# A nanobody against the helical face of NusB

A tyrosine stood out from one helix of the target site, offering both an aromatic ring and a hydroxyl group to an approaching partner. It belonged to NusB, a transcription antitermination protein from Pseudoalteromonas translucida, and the partner was a designed nanobody. All structures and effects on binding described here were computed predictions, not measurements.

Target sequence: MKPAARRKARILALQAIYSWQLSGNAIADIEQQMLIENDVTKIDVEYFKDLASGVAVNYKQLDEAVSPHLTRPFDELDMVERAILRLSSYELKFREDVPYKVAINESIELAKMFGAEDSHKFVNGVLDKAVKHLRK

Starting nanobody: DVQLVESGGGLVQAGGSLRLSCAASGFTFSNYDMYWGRQAPGKGREWVSGIAGSNGSKAYASSVKGRFTISRDNAKNTLYLQMNNLKPEDTALYYCARMTTDSDDGGYWGQGTQVTVSS

In silico complex, binder last:
């Protein structure tokens, strides 16, 4: 699938993870609603589903991997930063077909689009330290 | 065409209250998670509070928790932010937003409404 289709899948997955964190609804229901409400013709749908469901299933070990490298408690992360870290940690740990520099760079771009002004620096700093643990 | 129009900002003394409104059109408002962000002079955007479309669950940034209340009226397609015990550091342009899948947009938001808190 084209890189642009995977980038759009990450953006959609970020929204799904954000909604999951906020609402507590089942991730499968959130995925279904989002596929109905969005134009998916240029989106890698299978990659979207993998990222969103993969985070929801694995978030405890993903959070454990990044928590030692946080400059503030996990509970103090805003909902967008939290979702970005979970998505990118999932890619680093479970998507061996994605080079680690690509996964980190895509997380920085998500943080620039959706996060606070310094969110991308925060995300980059955390993932740079966590990648050795996640990519093993 | 998605439109979000904020109102209710103004000048207020520290300790005071304001209620912001966001009128939404061009989409099925009840289906979408909505949030408030703010941008202080010379600073980047900061997420303030969010509310789920599906069940009304709410979340707040730690800096506003206990002072701000987000709510929505799906019948009026309107998002609200009740701001109590305002502080000078709450001075910012406040905007409502909807998440989007289009990376070029980053999200749908309005022009914002200015809140200025004097000491």
């Amino acid at each position: 699938m084209k890189p642009a289709a995977r980038r759009k899948a990450r953006i959609l997955a970020l929204q799904a993870i954000y909604s999951w964190q906020l609402s507590g609804n089942a991730i499968a229901d959130i995925e279904q609603q989002m596929l109905i409400e969005n134009d998916v013709t240029k989106i890698d749908v299978e990659y979207f589903k993998d990222l969103a469901s993969g985070v929801a299933v694995n978030y405890k070990q993903l959070d454990e991997a990044v928590s030692p490298h946080l400059t503030r408690p996990f509970d103090e992360l805003d909902m967008v930063e939290r979702a970005i870290l979970r998505l990118s940690s999932y890619e680093l740990k479970f998507r061996e077909d994605v080079p680690y520099k690509v996964a980190i760079n895509e997380s920085i771009e998500l943080a620039k689009m959706f996060g606070a002004e310094d969110s991308h620096k925060f995300v980059n700093g955390v993932l740079d330290k966590a990648v050795k643990h996640l990519r093993k | 065409d998605v439109q979000l129009v904020e109102s209710g900002g103004g000048l207020v003394q520290a300790g005071g209250s304001l209620r912001l409104s966001c009128a939404a059109s061009g989409f099925t408002f009840s289906n979408y998670d909505m949030y408030w962000g703010r941008q202080a002079p010379g600073k980047g955007r900061e997420w303030v509070s969010g509310i789920a479309g599906s069940n009304g669950s709410k979340a707040y940034a730690s800096s506003v928790k206990g002072r701000f209340t987000i709510s929505r009226d799906n019948a009026k397609n309107t998002l609200y932010l009740q701001m109590n015990n305002l502080k000078p550091e709450d001075t910012a342009l406040y905007y409502c937003a909807r998440m989007t899948t289009d990376s070029d947009d980053g999200g749908y938001w309005g022009q914002g409404t200015q809140v200025t808190v004097s000491s």

Residues are numbered sequentially along each chain, not by an antibody scheme. In the starting model, the target's Tyr18 was hydrogen-bonded to Trp47 of the binder's framework. Among the binder's three recognition loops, CDR1 and CDR2 gathered around the target's Leu22, while CDR3 reached the target's Gln15, Asn38 and Phe114.

## 1. Lysine in place of Ser54

The binder's Ser54, in CDR2, formed a hydrogen bond with the target's Asn25. According to the prediction, lysine made the binder worse at holding the target, and the starting design was kept. The mutant could not be placed reliably. A long, charged chain was probably a poor substitute for a short-range hydroxyl contact.

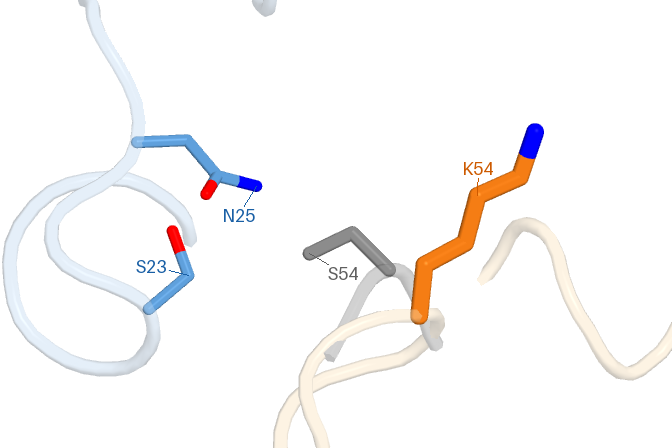
Lysine (orange) in place of the binder's Ser54 (gray), with the target's Ser23 and Asn25 (blue). The close-ups each come from a single predicted structure, whose polar contacts are dashed; some don't hold up in repeat predictions, and the text doesn't count them.

## 2. Threonine in place of Asp33

In CDR1, Asp33 was hydrogen-bonded to the target's Ser19 and rested against its Leu22. The threonine mutant had lower predicted affinity than the starting design and was set aside. No dependable binding geometry emerged, although the result suggested that a branched, neutral alcohol could not stand in for the carboxylate.

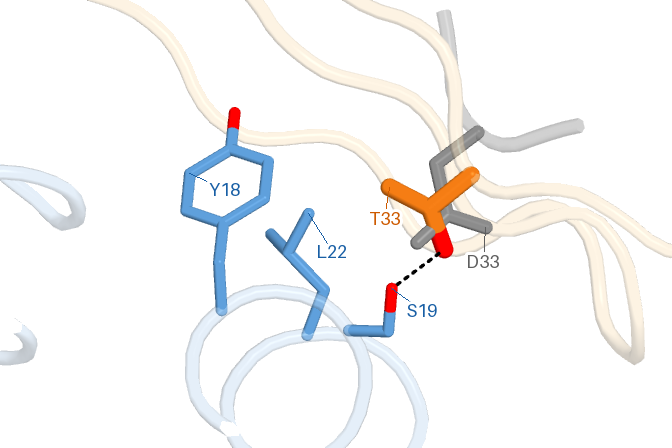
Threonine in place of the binder's Asp33, with the target's Tyr18, Ser19 and Leu22.

## 3. Serine in place of Asp102

Asp102, in CDR3, had no consistent contact with the target. The computed outcome of this swap was positive for binding, and the mutant became the best design so far. The backbones of the binder's Ser102 and Thr101 both gained hydrogen bonds to the target's Gln15, and the binder's Ser103 met the target's Lys8. The smaller, uncharged residue may have let the loop settle closer.

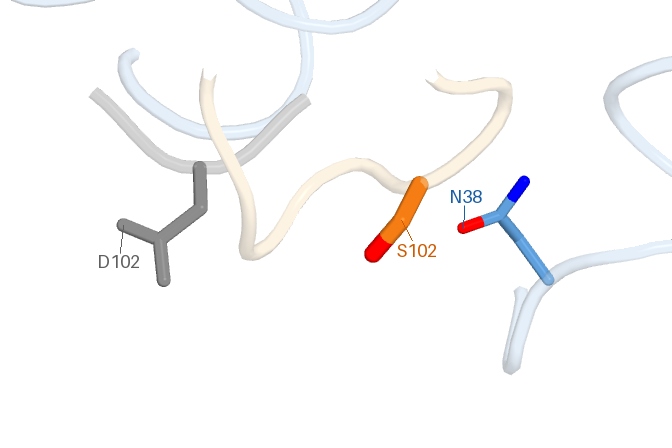
Serine in place of the binder's Asp102, with the old binder laid onto the new pose beside the target's Asn38.

## 4. Valine in place of Ile51

Ile51, in CDR2, only grazed the target's Leu22. Valine left the modelled hold on the target as it was, so isoleucine stayed. The same glancing contact remained, suggesting that the extra carbon of isoleucine contributed little.

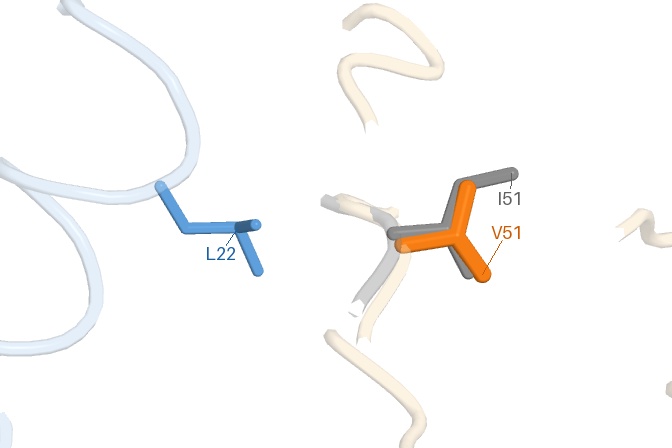
Valine in place of the binder's Ile51, with the target's Leu22.

## 5. Leucine in place of Asp105

Asp105, in CDR3, lay just within reach of the target's Ile11, Gln15, Met113 and Phe114. Leucine was predicted to make the binder worse at holding the target and was not retained. It did settle against the target's Ile11, but the binder's Thr101 lost a backbone hydrogen bond to the target's Asn38, and the binder's Ser103 left the target's Lys8. The hydrophobic contact apparently came at the expense of the rest of the loop.

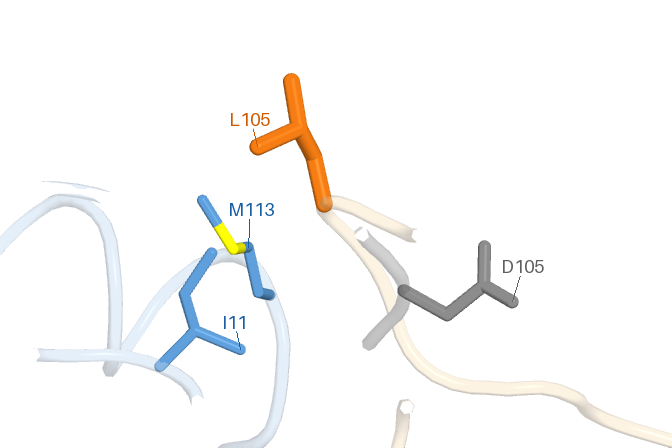
Leucine in place of the binder's Asp105, with the target's Ile11 and Met113.

## 6. Alanine in place of Tyr32

Tyr32, in CDR1, made no lasting contact with the target. Predicted affinity was higher with alanine, and this swap was carried forward alongside Ser102. Alanine made no lasting contact either, so the contacts did not explain the gain.

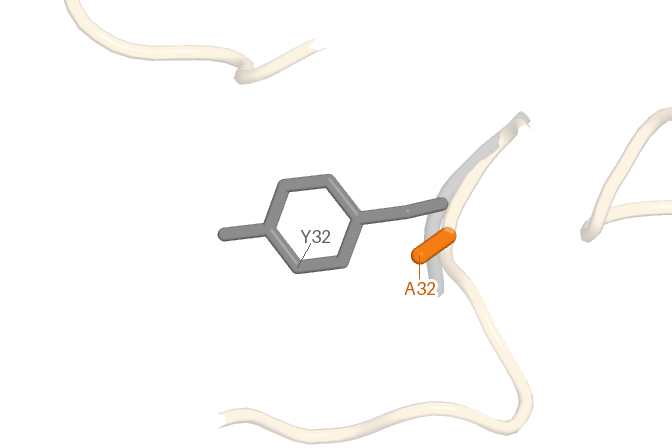
Alanine in place of the binder's Tyr32, with no target residue close enough to be drawn.

## 7. Asparagine in place of Ser57

Ser57, in CDR2, brushed the target's Leu22 and Ser23. The computed effect of asparagine on binding was flat, and serine was kept. The amide lay against the target's Ser23 and hydrogen-bonded to its backbone. Polar groups must give up water to pair with each other, which may explain why the added bond brought no net benefit.

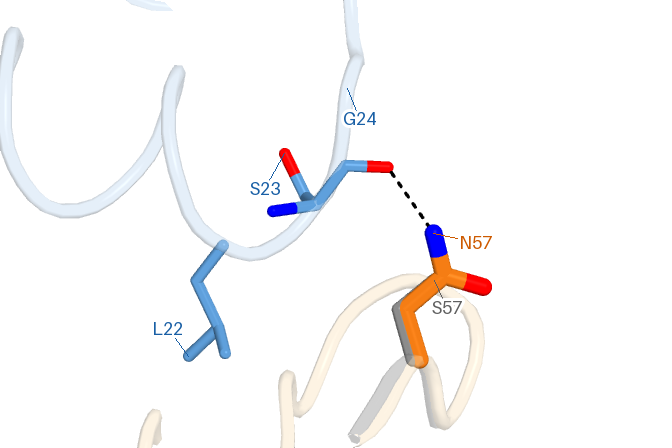
Asparagine in place of the binder's Ser57, with the target's Leu22, Ser23 and Gly24.

## 8. Serine in place of Asp33

In the best design so far, the binder's Asp33 leaned on the target's Leu22, without a steady bond to its Ser19. Serine left the predicted hold far looser and was discarded. The model found no trustworthy placement for this mutant. As with threonine, a hydroxyl seemed unable to replace the acidic group.

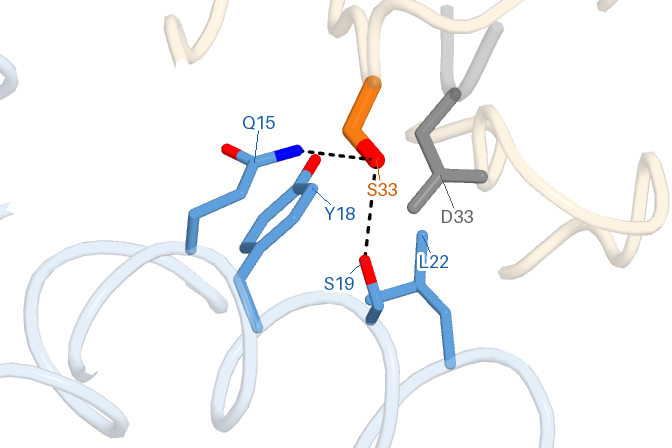
Serine in place of the binder's Asp33, with the target's Gln15, Tyr18, Ser19 and Leu22.

## 9. Proline in place of Gly107

Gly107, near the end of CDR3, had no regular partner on the target. According to the prediction, proline made the binder better at holding the target, and it joined Ala32 and Ser102 in the best design so far. Its ring lay against the target's Phe114, although the binder's Ser103 gave up a hydrogen bond to the target's Asn38. Proline pairs well with aromatic rings and restricts a backbone that glycine leaves flexible, and either property could have helped.

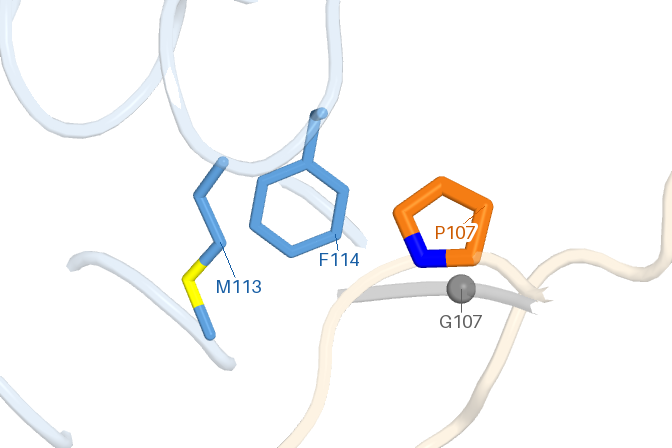
Proline in place of the binder's Gly107, with the target's Met113 and Phe114.

## 10. Valine in place of Ala59

Ala59, in CDR2, made marginal contact with the target's Leu22 and Met79. The valine mutant was similar in predicted affinity to the best design so far and was not adopted. Valine fitted more fully against both hydrophobic residues, so there appeared to be room for a larger group but little reward for filling it.

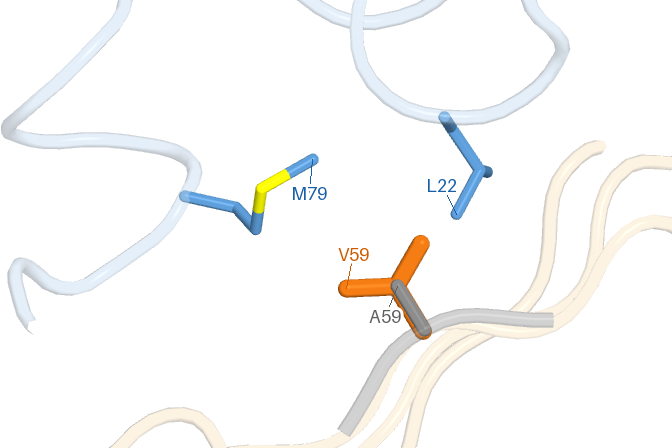
Valine in place of the binder's Ala59, with the target's Leu22 and Met79.

## 11. Histidine in place of Thr101

Thr101, in CDR3, touched the target's Met34, hydrogen-bonded to its Glu37 and made a backbone bond to its Asn38. Histidine was computed to be neutral for binding, and threonine stayed. On the target, histidine kept the Met34 and Asn38 contacts and traded Glu37 for a backbone bond to Gln15. The binder's Asp105 lost its own backbone bond to that glutamine, while the binder's Asp33 exchanged contact with the target's Leu22 for a bond to its Ser19. Gains and losses plausibly cancelled.

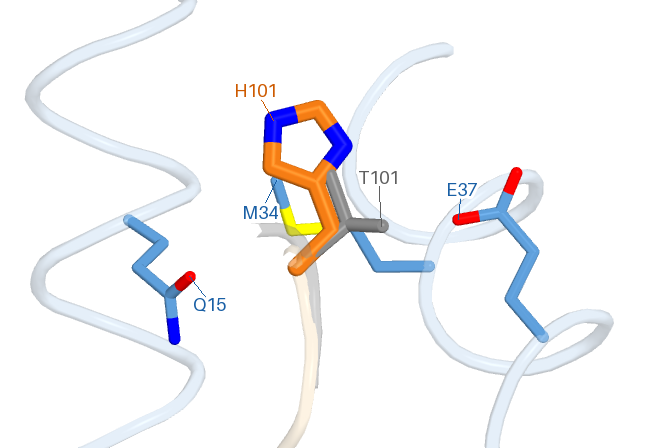
Histidine in place of the binder's Thr101, with the target's Gln15, Met34 and Glu37.

## 12. Serine in place of Ala52

Ala52, in CDR2, sat against the target's Leu22 and Ser23. Serine left the expected hold unchanged, and alanine was retained. Both contacts persisted, suggesting that either small side chain fitted and that the hydroxyl added nothing useful.

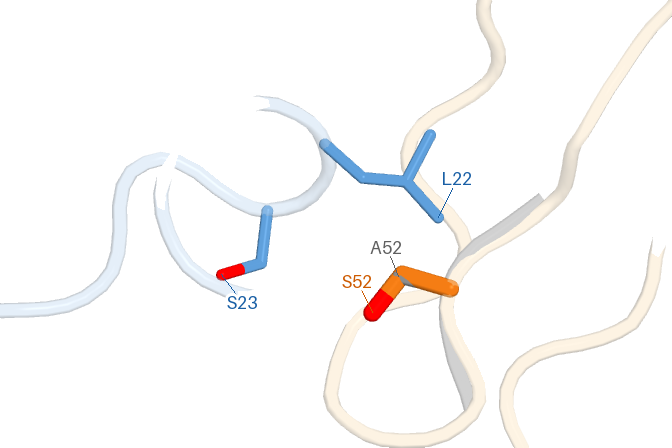
Serine in place of the binder's Ala52, with the target's Leu22 and Ser23.

## 13. Isoleucine in place of Asp33

The binder's Asp33 still rested on the target's Leu22. Isoleucine was predicted to make the binder far worse at holding the target and was dropped. It contacted the target's Gln15 and Tyr18 instead, and the binder's Asp105 lost its backbone bond to that glutamine. Besides removing the charge, the swap may have disturbed the polar contacts of neighbouring CDR3.

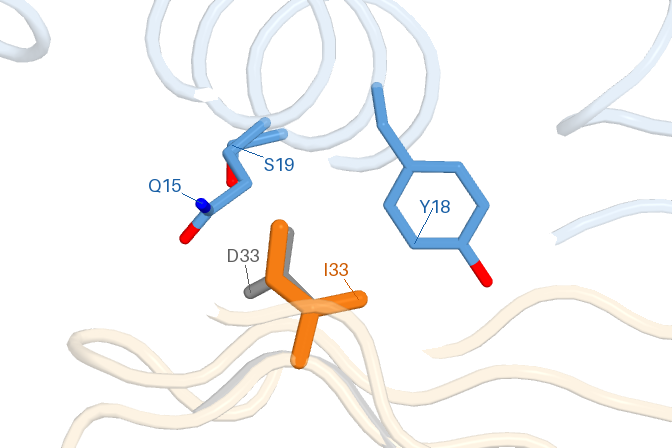
Isoleucine in place of the binder's Asp33, with the old binder laid onto the new pose beside the target's Gln15, Tyr18 and Ser19.

## 14. Lysine in place of Ser103

Ser103, in CDR3, nestled against the target's Lys8 and Ile43 and made a backbone bond to its Asn38. Predicted affinity was far lower with lysine, so serine stayed. Lysine found no stable partner. The binder's Thr100 lost its bond to the target's Gln15, and the binder's Thr101 left the target's Met34 and Glu37. New bonds from the binder's Asp33 and Thr101 to the target's Ser19 and Gln15, respectively, did not compensate. Bulk, or repulsion from the target's Lys8, probably unsettled the loop.

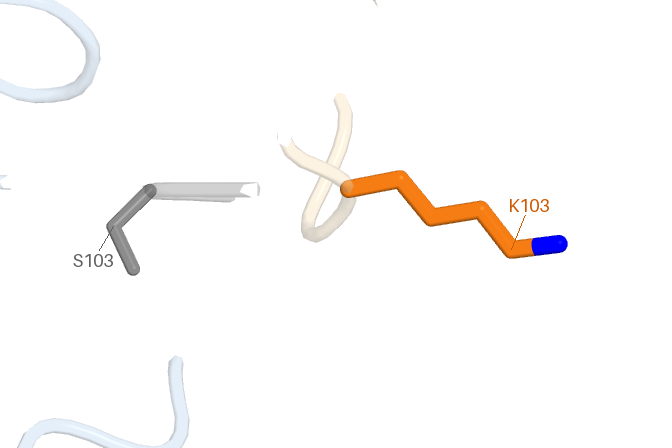
Lysine in place of the binder's Ser103, with the old binder laid onto the new pose and no target residue close enough to be drawn.

## 15. Threonine in place of Gly50

Gly50, at the start of CDR2, skimmed the target's Leu22. The computed outcome for threonine was strongly negative for binding, and glycine was kept. The mutant's position on the target was too uncertain to reveal contacts. One possibility was that a branched side chain had no room here.

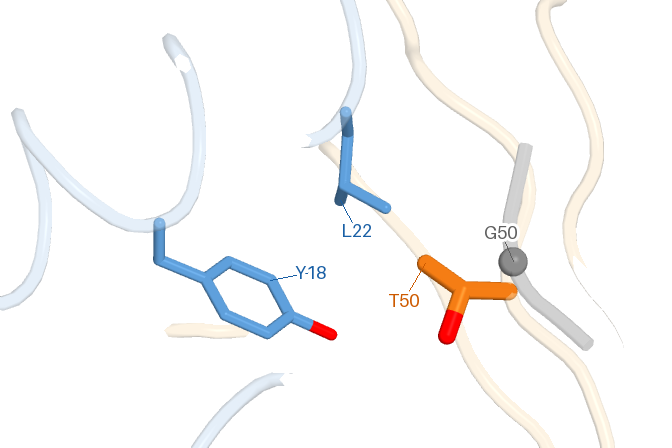
Threonine in place of the binder's Gly50, with the target's Tyr18 and Leu22.

## 16. Arginine in place of Ser103

The binder's Ser103 remained in contact with the target's Lys8, Asn38 and Ile43. Arginine left the modelled hold far looser and was rejected. It made no consistent contact, and the binder's Thr100, Ser102 and Asp105 all lost hydrogen bonds to the target's Gln15. The binder's Asp33 gained a bond to the target's Ser19, as did the binder's Arg45 to the backbone of the target's Gly115. Both long cations thus seemed to disrupt CDR3, though size and charge could not be separated as causes.

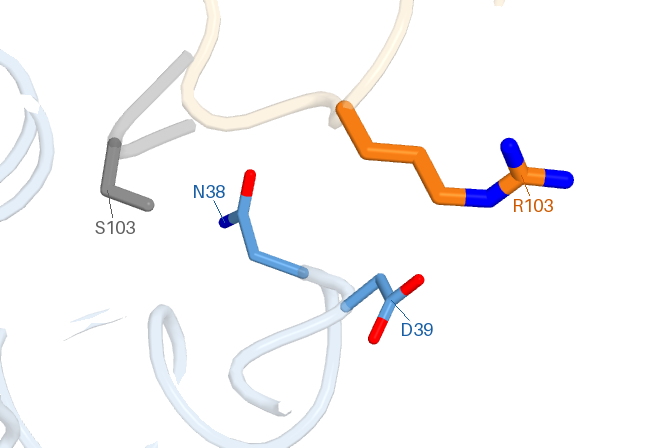
Arginine in place of the binder's Ser103, with the old binder laid onto the new pose beside the target's Asn38 and Asp39.

## 17. Phenylalanine in place of Ser57

In the best design so far, Ser57 of CDR2 lay against the target's Ser23. According to the prediction, phenylalanine made the binder far worse at holding the target, and serine stayed. The ring kept the local contact, but the binder's Asp105 lost its backbone bond to the target's Gln15. That loss alone hardly explained the result, since it also occurred with histidine at 101. Because asparagine had been tolerated at 57, a large nonpolar ring may have been ill suited to this polar spot.

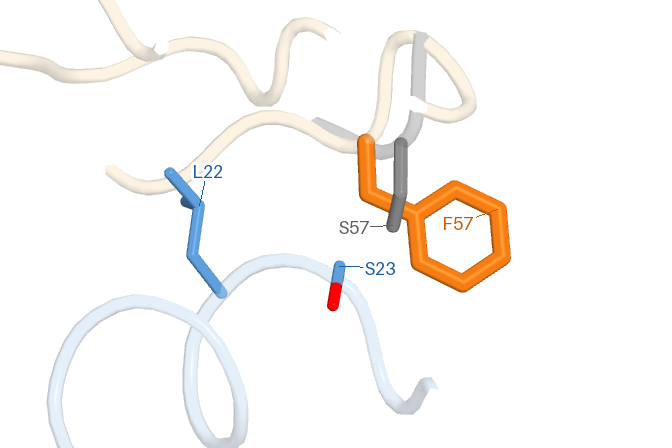
Phenylalanine in place of the binder's Ser57, with the target's Leu22 and Ser23.

## 18. Leucine in place of Asp33

This swap replaced the binder's Asp33, which touched the target's Leu22, with a nonpolar residue of similar shape. Predicted affinity was far lower, and aspartate was retained. Leucine met the target's Gln15 and Tyr18, and the nanobody shifted. The binder's Asn31 engaged the target's Glu37, and the binder's Tyr35 bonded to the backbone of the target's Phe114. Meanwhile, Ala52 and Ser54 of CDR2 lost the target's Leu22, Ser23 and Asn25. All four replacements for Asp33 lacked its carboxylate, making that group the likeliest requirement.

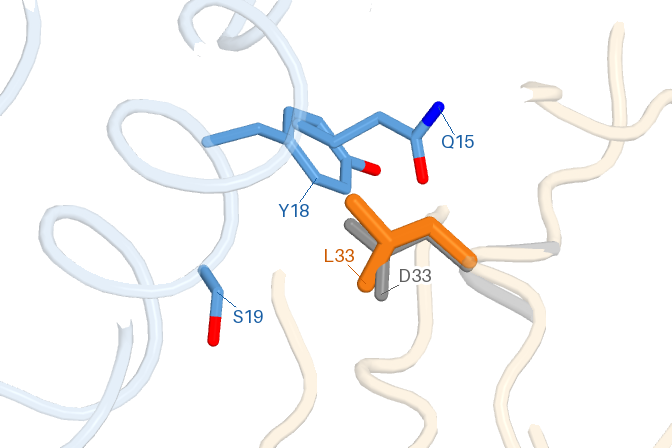
Leucine in place of the binder's Asp33, with the old binder laid onto the new pose beside the target's Gln15, Tyr18 and Ser19.

## The resulting design and the preferences of the site

The best design overall carried serine in place of Asp102, alanine in place of Tyr32 and proline in place of Gly107. It was predicted to bind far better than the start, and its interface was modelled with confidence.

Final nanobody: DVQLVESGGGLVQAGGSLRLSCAASGFTFSNADMYWGRQAPGKGREWVSGIAGSNGSKAYASSVKGRFTISRDNAKNTLYLQMNNLKPEDTALYYCARMTTSSDDGPYWGQGTQVTVSS

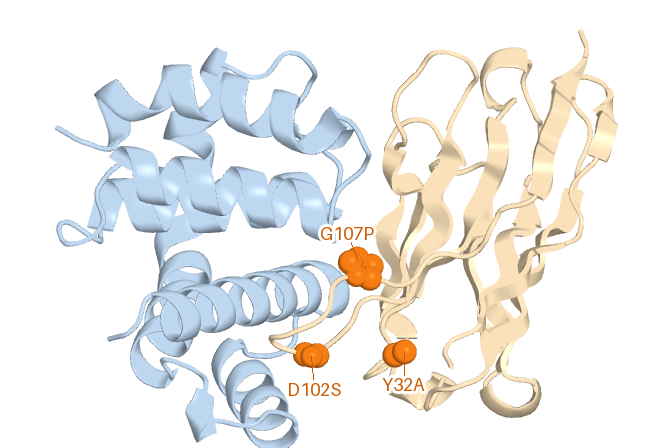
The whole final complex, with NusB in pale blue, the binder in pale orange and the side chains that differ from the start as orange spheres.

The predictions favored a CDR3 with short polar residues from 100 to 105, using backbone as well as side chains to bond with the target's Gln15, Glu37 and Asn38, and with the binder's Asp104 forming a salt bridge to the target's Lys8. On either side, the binder's nonpolar Met99 and Pro107 covered the target's Phe114. Framework Trp47 met the target's Tyr18, Asp78 and Met79, although, like the binder's Met99 and Asp104, it was never varied.

Around the target's Leu22, Ser23 and Asn25, the predictions favored a compact binder surface: aspartate at 33, with alanine beside it at 32, glycine at 50, alanine or serine at 52, serine at 54, and serine or asparagine at 57. They disfavored long cations at 54 and 103, threonine at 50, phenylalanine at 57, leucine at 105 and every tested replacement of Asp33. On the whole, they favored preserving the fit of the loops over adding a contact with a larger side chain.